Researcher: The target is the outer-membrane lipoprotein carrier protein from Dasania: MIKRVFKLTTVLLWLSAACSYADDTAEVQGSAASLLAQQLQDTQTLQAQFLQTISNDKGQVLQQASGKLIVKKPQQFYWLTEQPYEHLVVTDGESLWLYDIDLEQVNKESYSSNIDKAPALLLSGDIAAIQKNYQVSVLAKDGSSISFQLLPNASDSAFSQLAISFQQQKVTRMVLKDNFEQTTSISFSEVEINLPVADQQFKFTPPAGVEVIVNER

The starting design is a 68-residue minibinder: MDEALEEFEELFESVPLDDFSDEEREELRRRFKHFSYFYRFYNTFFGDGDREFYLEGFLRYVDRRRRR

Co-folded model of the target and the binder:
Amino acid sequence: MIKRVFKLTTVLLWLSAACSYADDTAEVQGSAASLLAQQLQDTQTLQAQFLQTISNDKGQVLQQASGKLIVKKPQQFYWLTEQPYEHLVVTDGESLWLYDIDLEQVNKESYSSNIDKAPALLLSGDIAAIQKNYQVSVLAKDGSSISFQLLPNASDSAFSQLAISFQQQKVTRMVLKDNFEQTTSISFSEVEINLPVADQQFKFTPPAGVEVIVNER
Amino acid sequence: MDEALEEFEELFESVPLDDFSDEEREELRRRFKHFSYFYRFYNTFFGDGDREFYLEGFLRYVDRRRRR
Repeated sequence: MIKRVFKLTTVLLWLSAACSYADDTAEVQGSAASLLAQQLQDTQTLQAQFLQTISNDKGQVLQQASGKLIVKKPQQFYWLTEQPYEHLVVTDGESLWLYDIDLEQVNKESYSSNIDKAPALLLSGDIAAIQKNYQVSVLAKDGSSISFQLLPNASDSAFSQLAISFQQQKVTRMVLKDNFEQTTSISFSEVEINLPVADQQFKFTPPAGVEVIVNER
Repeated sequence: MDEALEEFEELFESVPLDDFSDEEREELRRRFKHFSYFYRFYNTFFGDGDREFYLEGFLRYVDRRRRR
């Protein structure tokens, strides 16, 4: 005689709200730096056109320049000003070269100078150096756009403030206010991230007949 | 007045250019001003140098122009 037993199991799923919320009071510096890191961490290469405007504290335009930029992690940087006069700044992470085409002069410097504090590191994405050397805050956030202010920690810094702006995780603008009351605004366009770039792009050989100055500063 | 602009003009006036024409001196002034602003930016942005470091390059350029 086989008894069939029907067991009605009522499973009451009680609402489990896993409230693992971030501490809002701890977010002032860490949250801004973490958001900046999120903008930079997935970018291995960067290519862009740039427009640079230097103005005084009255907003008068002193100079404009344009050219192209190529960056590859780690610590590889190619900055070519094409107009109005040609200048090349290039580093492979070991040497920093400044080639002034019009002056027929090359300056060679060690990459390991004070580069760890330099605004150029924002484009290379050295997050540890950024967190070490700057106080980061959010200036603006609207949809896929975010802007940051960076204040240098060092009291003897060559500049007073730096801003960087992103749209859809692509850099769009940098603004640098130096200690000479000059503001440099750099607008980026045609931004491509993570396209392949050969390491050879960042190797520099001085042209024949060009004077090479080694700066021990 | 812009103190940084005044400082660049003072440095340029210290360069002996009397052997150039007025037109050549004005071209040299434009180049000096251009390089001075960009070298200040480059030194700040890449974390190295002094604008006087690049003055030597300009003086060598002037000397090459003088010999031509």

Where does it sit?

Modeller: Structures and outcomes here are all inferred from computed predictions, not measured. The binder's second helix lies against the target's strands, setting F41, F45 and F46 into a hydrophobic cavity lined by target F77, W79, V89, A120, L176 and I186. Earlier in that helix, R31, H34 and F35 meet a rim formed by target P84, Y85 and the acidic D100 and D102. The third helix reaches target Q105, N107 and E211.

Researcher: With that design as the reference, what do the binder swaps D2E, F38L and R51M do?

Modeller: Predicted binding is about the same, so the reference stays. In the second helix, binder F38 touches target A65, while the smaller leucine touches H87 instead. Neither new loop residue, E2 or M51, holds a steady contact.

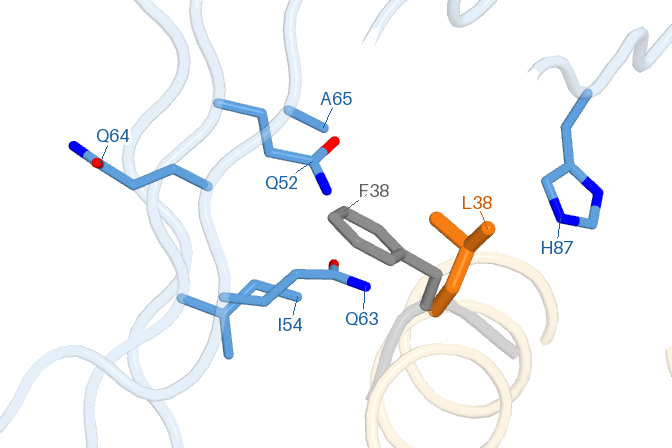
Binder F38L near target Q63, A65 and H87, with the old side chain gray, the new one orange and target residues blue. Throughout, dashed lines are the polar contacts of just the one model drawn; the discussion ignores those that don't recur across predictions.

Researcher: What about F38Q, with F53Y in the third helix?

Modeller: This candidate is predicted to bind more tightly and becomes the reference. Binder Q38 trades the contact with target A65 for hydrogen bonds to Q52 and Q63. Binder Y53 stays against target N107 and N215 and adds hydrogen bonds to E109 and N215. Both swaps bring polar groups to polar surroundings, which plausibly helps, though neither can be credited alone.

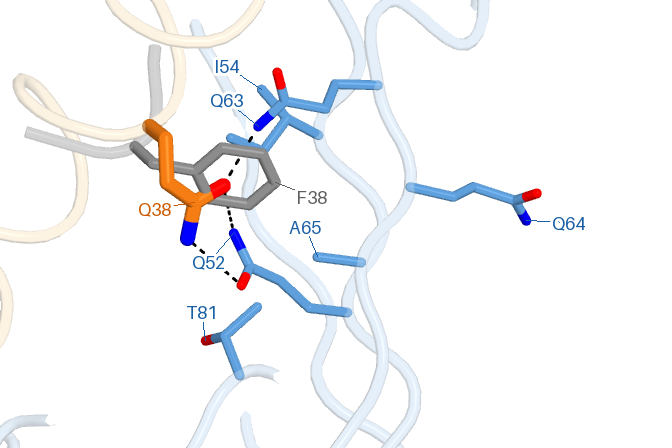
Binder F38Q near target Q52, Q63 and A65.

Researcher: How do K33R, F41P and R60K fare?

Modeller: They bring a large predicted loss. Binder F41 lies against target Q52, L176, T184 and I186, whereas proline only grazes T184, and the binder shifts. Proline also disrupts helices, making it the likeliest cause. Binder K60 keeps the salt bridge to target E211 but not the hydrogen bond to Q105, and position 33 has little contact to lose.

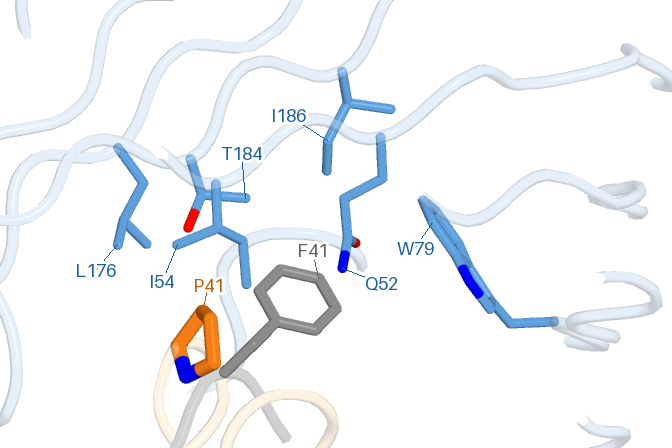
Binder F41P near target L176, T184 and I186.

Researcher: And E3R, in the first helix, with H34R?

Modeller: Predicted binding is weaker. Binder H34 nestles against target Q63, P84 and Y85 and hydrogen-bonds to Q63; arginine retains only Y85. A flexible chain may fill this niche less well than a ring. Binder R3 gains a hydrogen bond to the backbone of target N179, which does not rescue the pair.

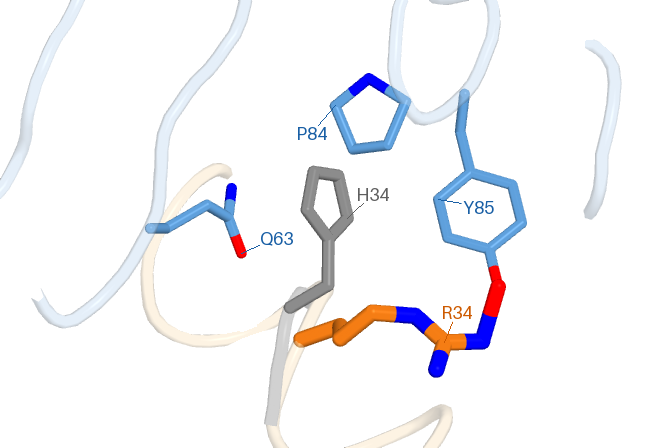
Binder H34R near target Q63, P84 and Y85.

Researcher: What happens with R31F and Y53F?

Modeller: The candidate roughly matches the reference in silico and is not kept. Binder F31 gives up the salt bridge to target D102 but rests against Y85, D102 and L103. Binder F53 has no steady contact, while binder H34 and F35 both pick up target H87. These gains and losses may cancel.

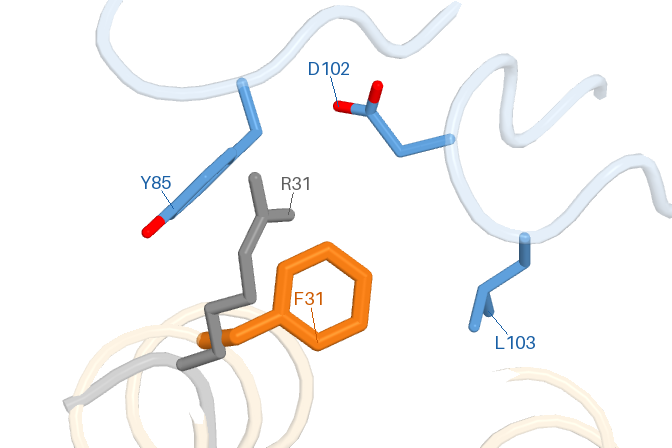
Binder R31F near target Y85, D102 and L103.

Researcher: What about Q38D, F45Y and F46L, all in the second helix?

Modeller: Together they are predicted to destabilize the complex greatly. The binder shifts, and its D38 sits by the like-charged target D100, without the bonds to Q52 and Q63. Binder F45 reaches target W79, L123 and M174, among others, and bonds backbone to backbone with A120; tyrosine meets only A118 and P119. Binder L46 merely brushes the cavity. Any of these could contribute.

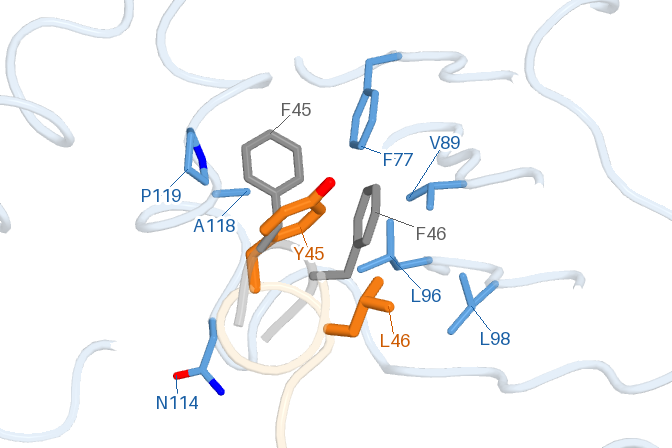
Binder F45Y and F46L near target F77, V89, A118 and P119, with the old binder laid onto the new pose.

Researcher: And R31N with R60E?

Modeller: That pair underperforms in silico. Binder N31 hydrogen-bonds to target Y85 but loses the salt bridge to D102. Binder E60 loses both target Q105 and E211. Removing positive charge opposite these acidic residues probably explains the loss.

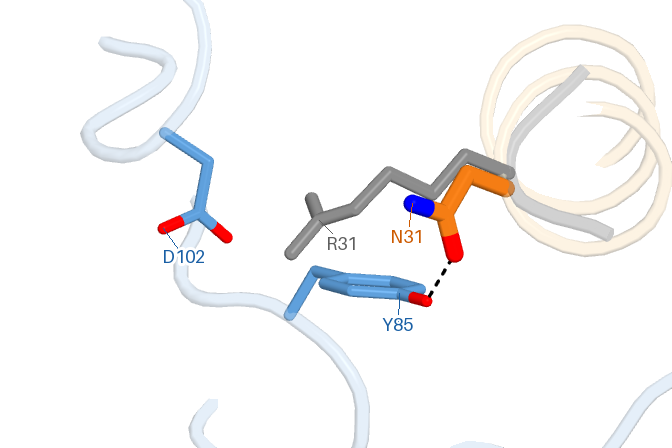
Binder R31N near target Y85 and D102.

Researcher: How about H34R, Y42F and R60H?

Modeller: This candidate is predicted to bind more weakly. Binder R34 finds a salt bridge with target D102 but again leaves Q63 and P84. Binder H60 keeps just a hydrogen bond to target E211. In the second helix, F42 adds target V89 to its contact with H87, so any benefit there may be masked.

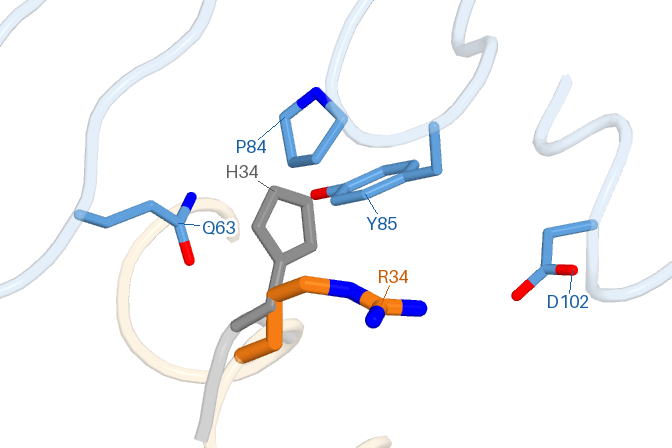
Binder H34R near target Q63, P84, Y85 and D102.

Researcher: Suppose E3R is paired with H34F.

Modeller: Predicted binding is essentially unchanged, and the reference stays. Binder F34 lacks histidine's hydrogen bond but still covers target Q63, P84 and Y85. The earlier candidate with E3R and H34R differs only at this position, which suggests that a ring suits the niche better than arginine does.

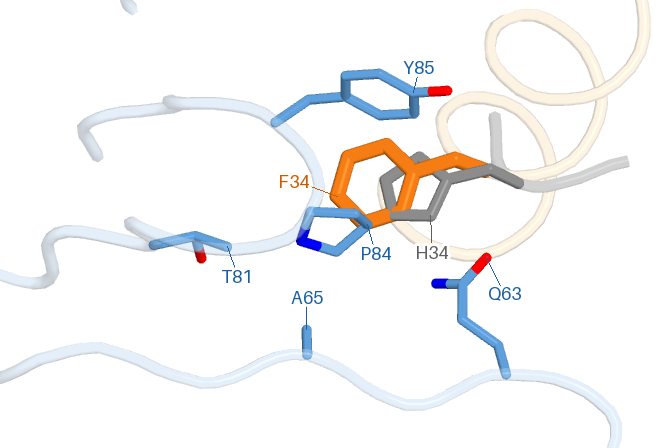
Binder H34F near target Q63, P84 and Y85.

Researcher: What do F41M and T44L do in the second helix?

Modeller: They give a predicted loss. Binder M41 keeps target Q52 and T184 and adds I54, but no longer reaches L176 or I186. Binder T44 fits against target A158, F159 and L176, while leucine meets only A158. Both replacements are hydrophobic, so shape seems to matter as well.

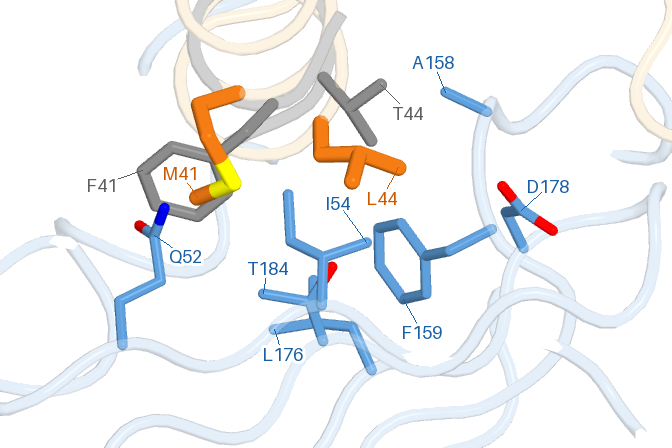
Binder F41M and T44L near target I54, A158, F159 and L176.

Researcher: And E3W with F58E, in the first and third helices?

Modeller: Predicted binding is much weaker. Binder position 3, previously free, now lies against target F180 and Q182, and position 58 exchanges a glancing contact with target L103 for a hydrogen bond to Q105. However, the binder shifts, and its second helix loses contacts with target H87, L103 and Q182. The new peripheral contacts may come at the expense of the main fit.

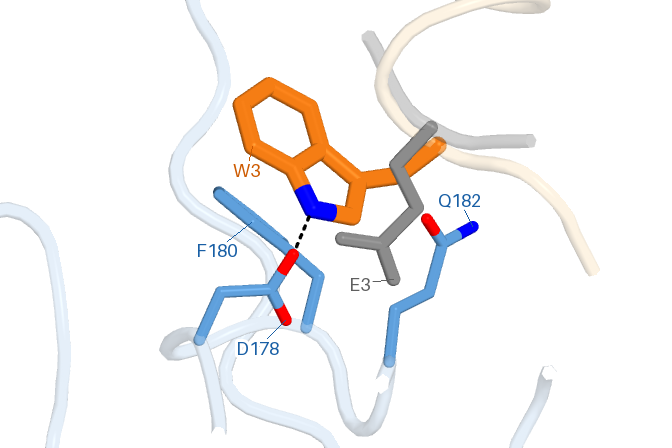
Binder E3W near target D178, F180 and Q182, with the old binder laid onto the new pose.

Researcher: What about D2N with F45Y?

Modeller: The candidate underperforms by a wide margin in silico. Binder position 2 has no steady contact either way, which points to position 45. Tyrosine there gains target L176 and T184 but loses W79, L123, M174 and the backbone bond to A120. Its hydroxyl is probably costly to bury in such a nonpolar pocket.

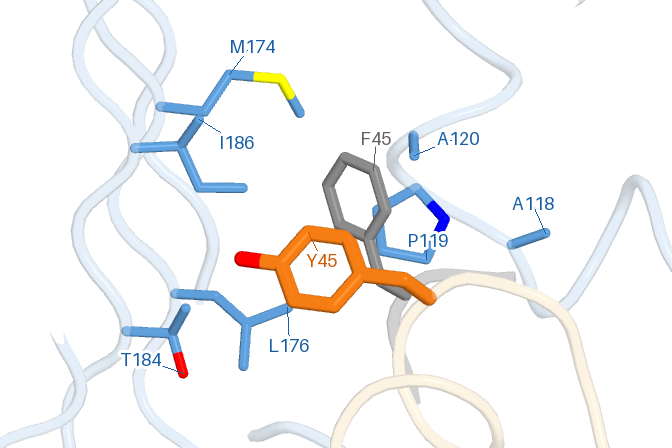
Binder F45Y near target P119, A120, M174 and I186.

Researcher: How does R31L with H34R compare?

Modeller: It is predicted to destabilize the complex. Binder L31 touches target L103 in place of Y85 and D102. Binder R34 takes over the salt bridge to target D102, but that apparently cannot make up for the lost contacts, which again include Q63 and P84.

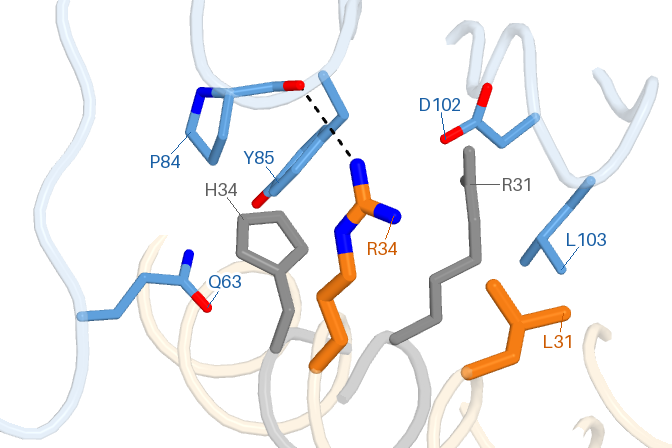
Binder H34R and R31L near target P84, Y85, D102 and L103.

Researcher: And Y37H with F46Y, both in the second helix?

Modeller: Predicted binding is weaker. Binder H37 keeps target L62 and exchanges Q182 for Q63. Binder Y46 meets the same target residues as phenylalanine: F77, W79, V89 and A120. A buried hydroxyl may be the cost, or the loss of binder Y39's bond to target D100, but the contacts do not settle it.

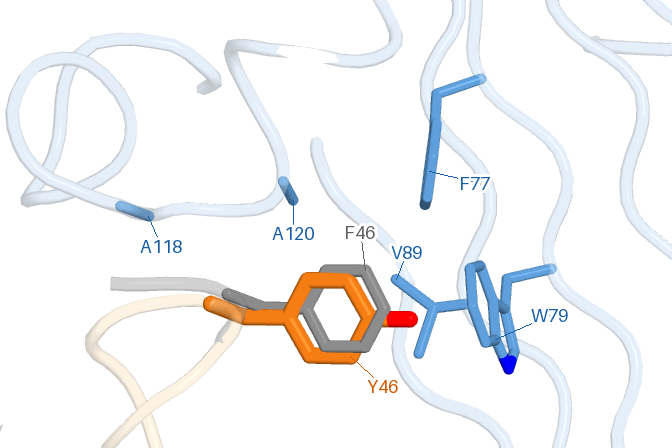
Binder F46Y near target F77, W79, V89 and A120.

Researcher: What happens with F35K, Y42F and F46L?

Modeller: Predicted binding is stronger, and this candidate becomes the reference. Binder K35 keeps its predecessor's contact with target L103 and adds salt bridges to D100 and D102, a good charge match for the rim. Binder F42, without the hydroxyl, reaches target W79 and V89 as well as H87. The smaller L46 retains only target V89, while binder F45 picks up target F77. Y42F and F46L each also appear in weaker candidates, so the gain may come from K35 or from the combination.

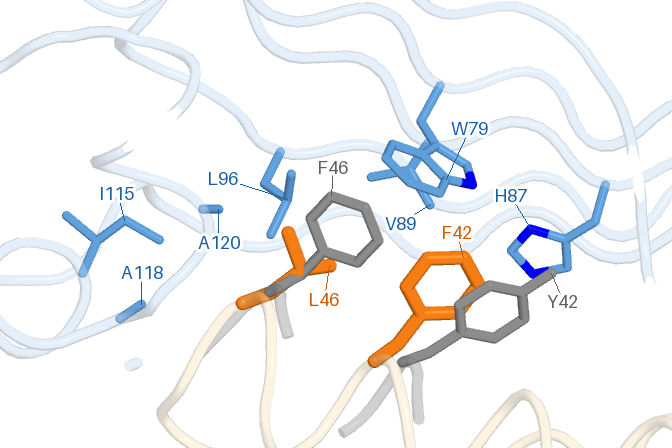
Binder F46L and Y42F near target W79, H87 and V89.

Researcher: And A4L, in the first helix, with H34R?

Modeller: That candidate is predicted to bind far more weakly. Binder L4 firms up a faint contact with target Q182. Binder R34 keeps target Y85 and a backbone hydrogen bond to Q63, but loses the ring's snug fit against Q63 and P84. Binder R31 also leaves target Y85, and binder R51 loses its salt bridge to target E109. H34R is the likelier cause, since every candidate carrying it underperforms, although it never appears alone.

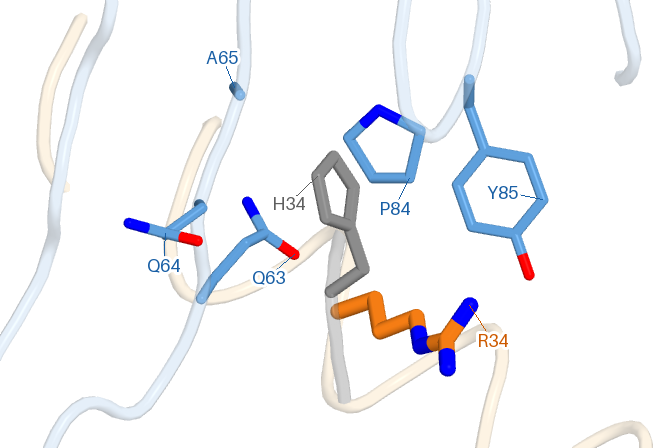
Binder H34R near target Q63, P84 and Y85.

Researcher: Which design is best overall?

Modeller: The one carrying F35K, F38Q, Y42F, F46L and F53Y: MDEALEEFEELFESVPLDDFSDEEREELRRRFKHKSYQYRFFNTFLGDGDREYYLEGFLRYVDRRRRR

It is predicted to bind far more tightly than the start, and its interface is modelled with confidence.

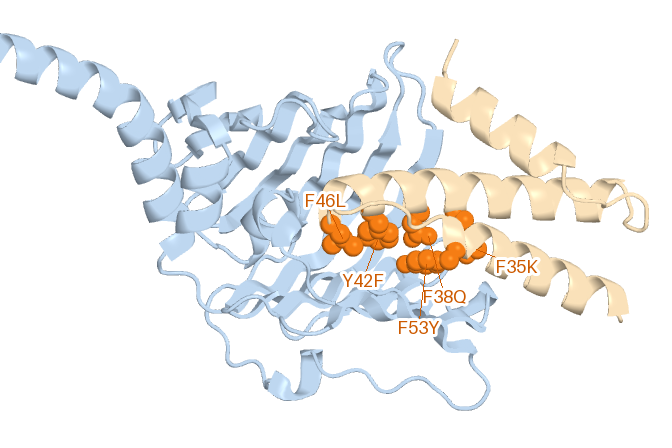
The whole final complex, with the target pale blue, the binder pale orange and side chains that differ from the start as orange spheres.

Researcher: So what does this target want from a binder?

Modeller: The predictions favor a helix that fills the cavity with well-shaped, mostly nonpolar side chains: phenylalanine at binder positions 41 and 45, a compact threonine at 44, and F42 with L46, at least alongside K35. At the rim, they favor a ring at binder position 34 against target Q63, P84 and Y85, and a neutral polar residue at binder position 38.

Around that core, they favor positive charge opposite the target's acids: binder K35 at D100 and D102, and binder R60 at E211. Binder R31 also pairs with target D102, though phenylalanine appears tolerable there, and binder Y53 offers a hydrogen bond to target E109.

They disfavor proline at binder position 41, tyrosine at 45 and perhaps 46, arginine at 34, and acids at 38 or 60, as well as peripheral changes that unseat the second helix. Because the swaps come in groups, each of these preferences remains an inference.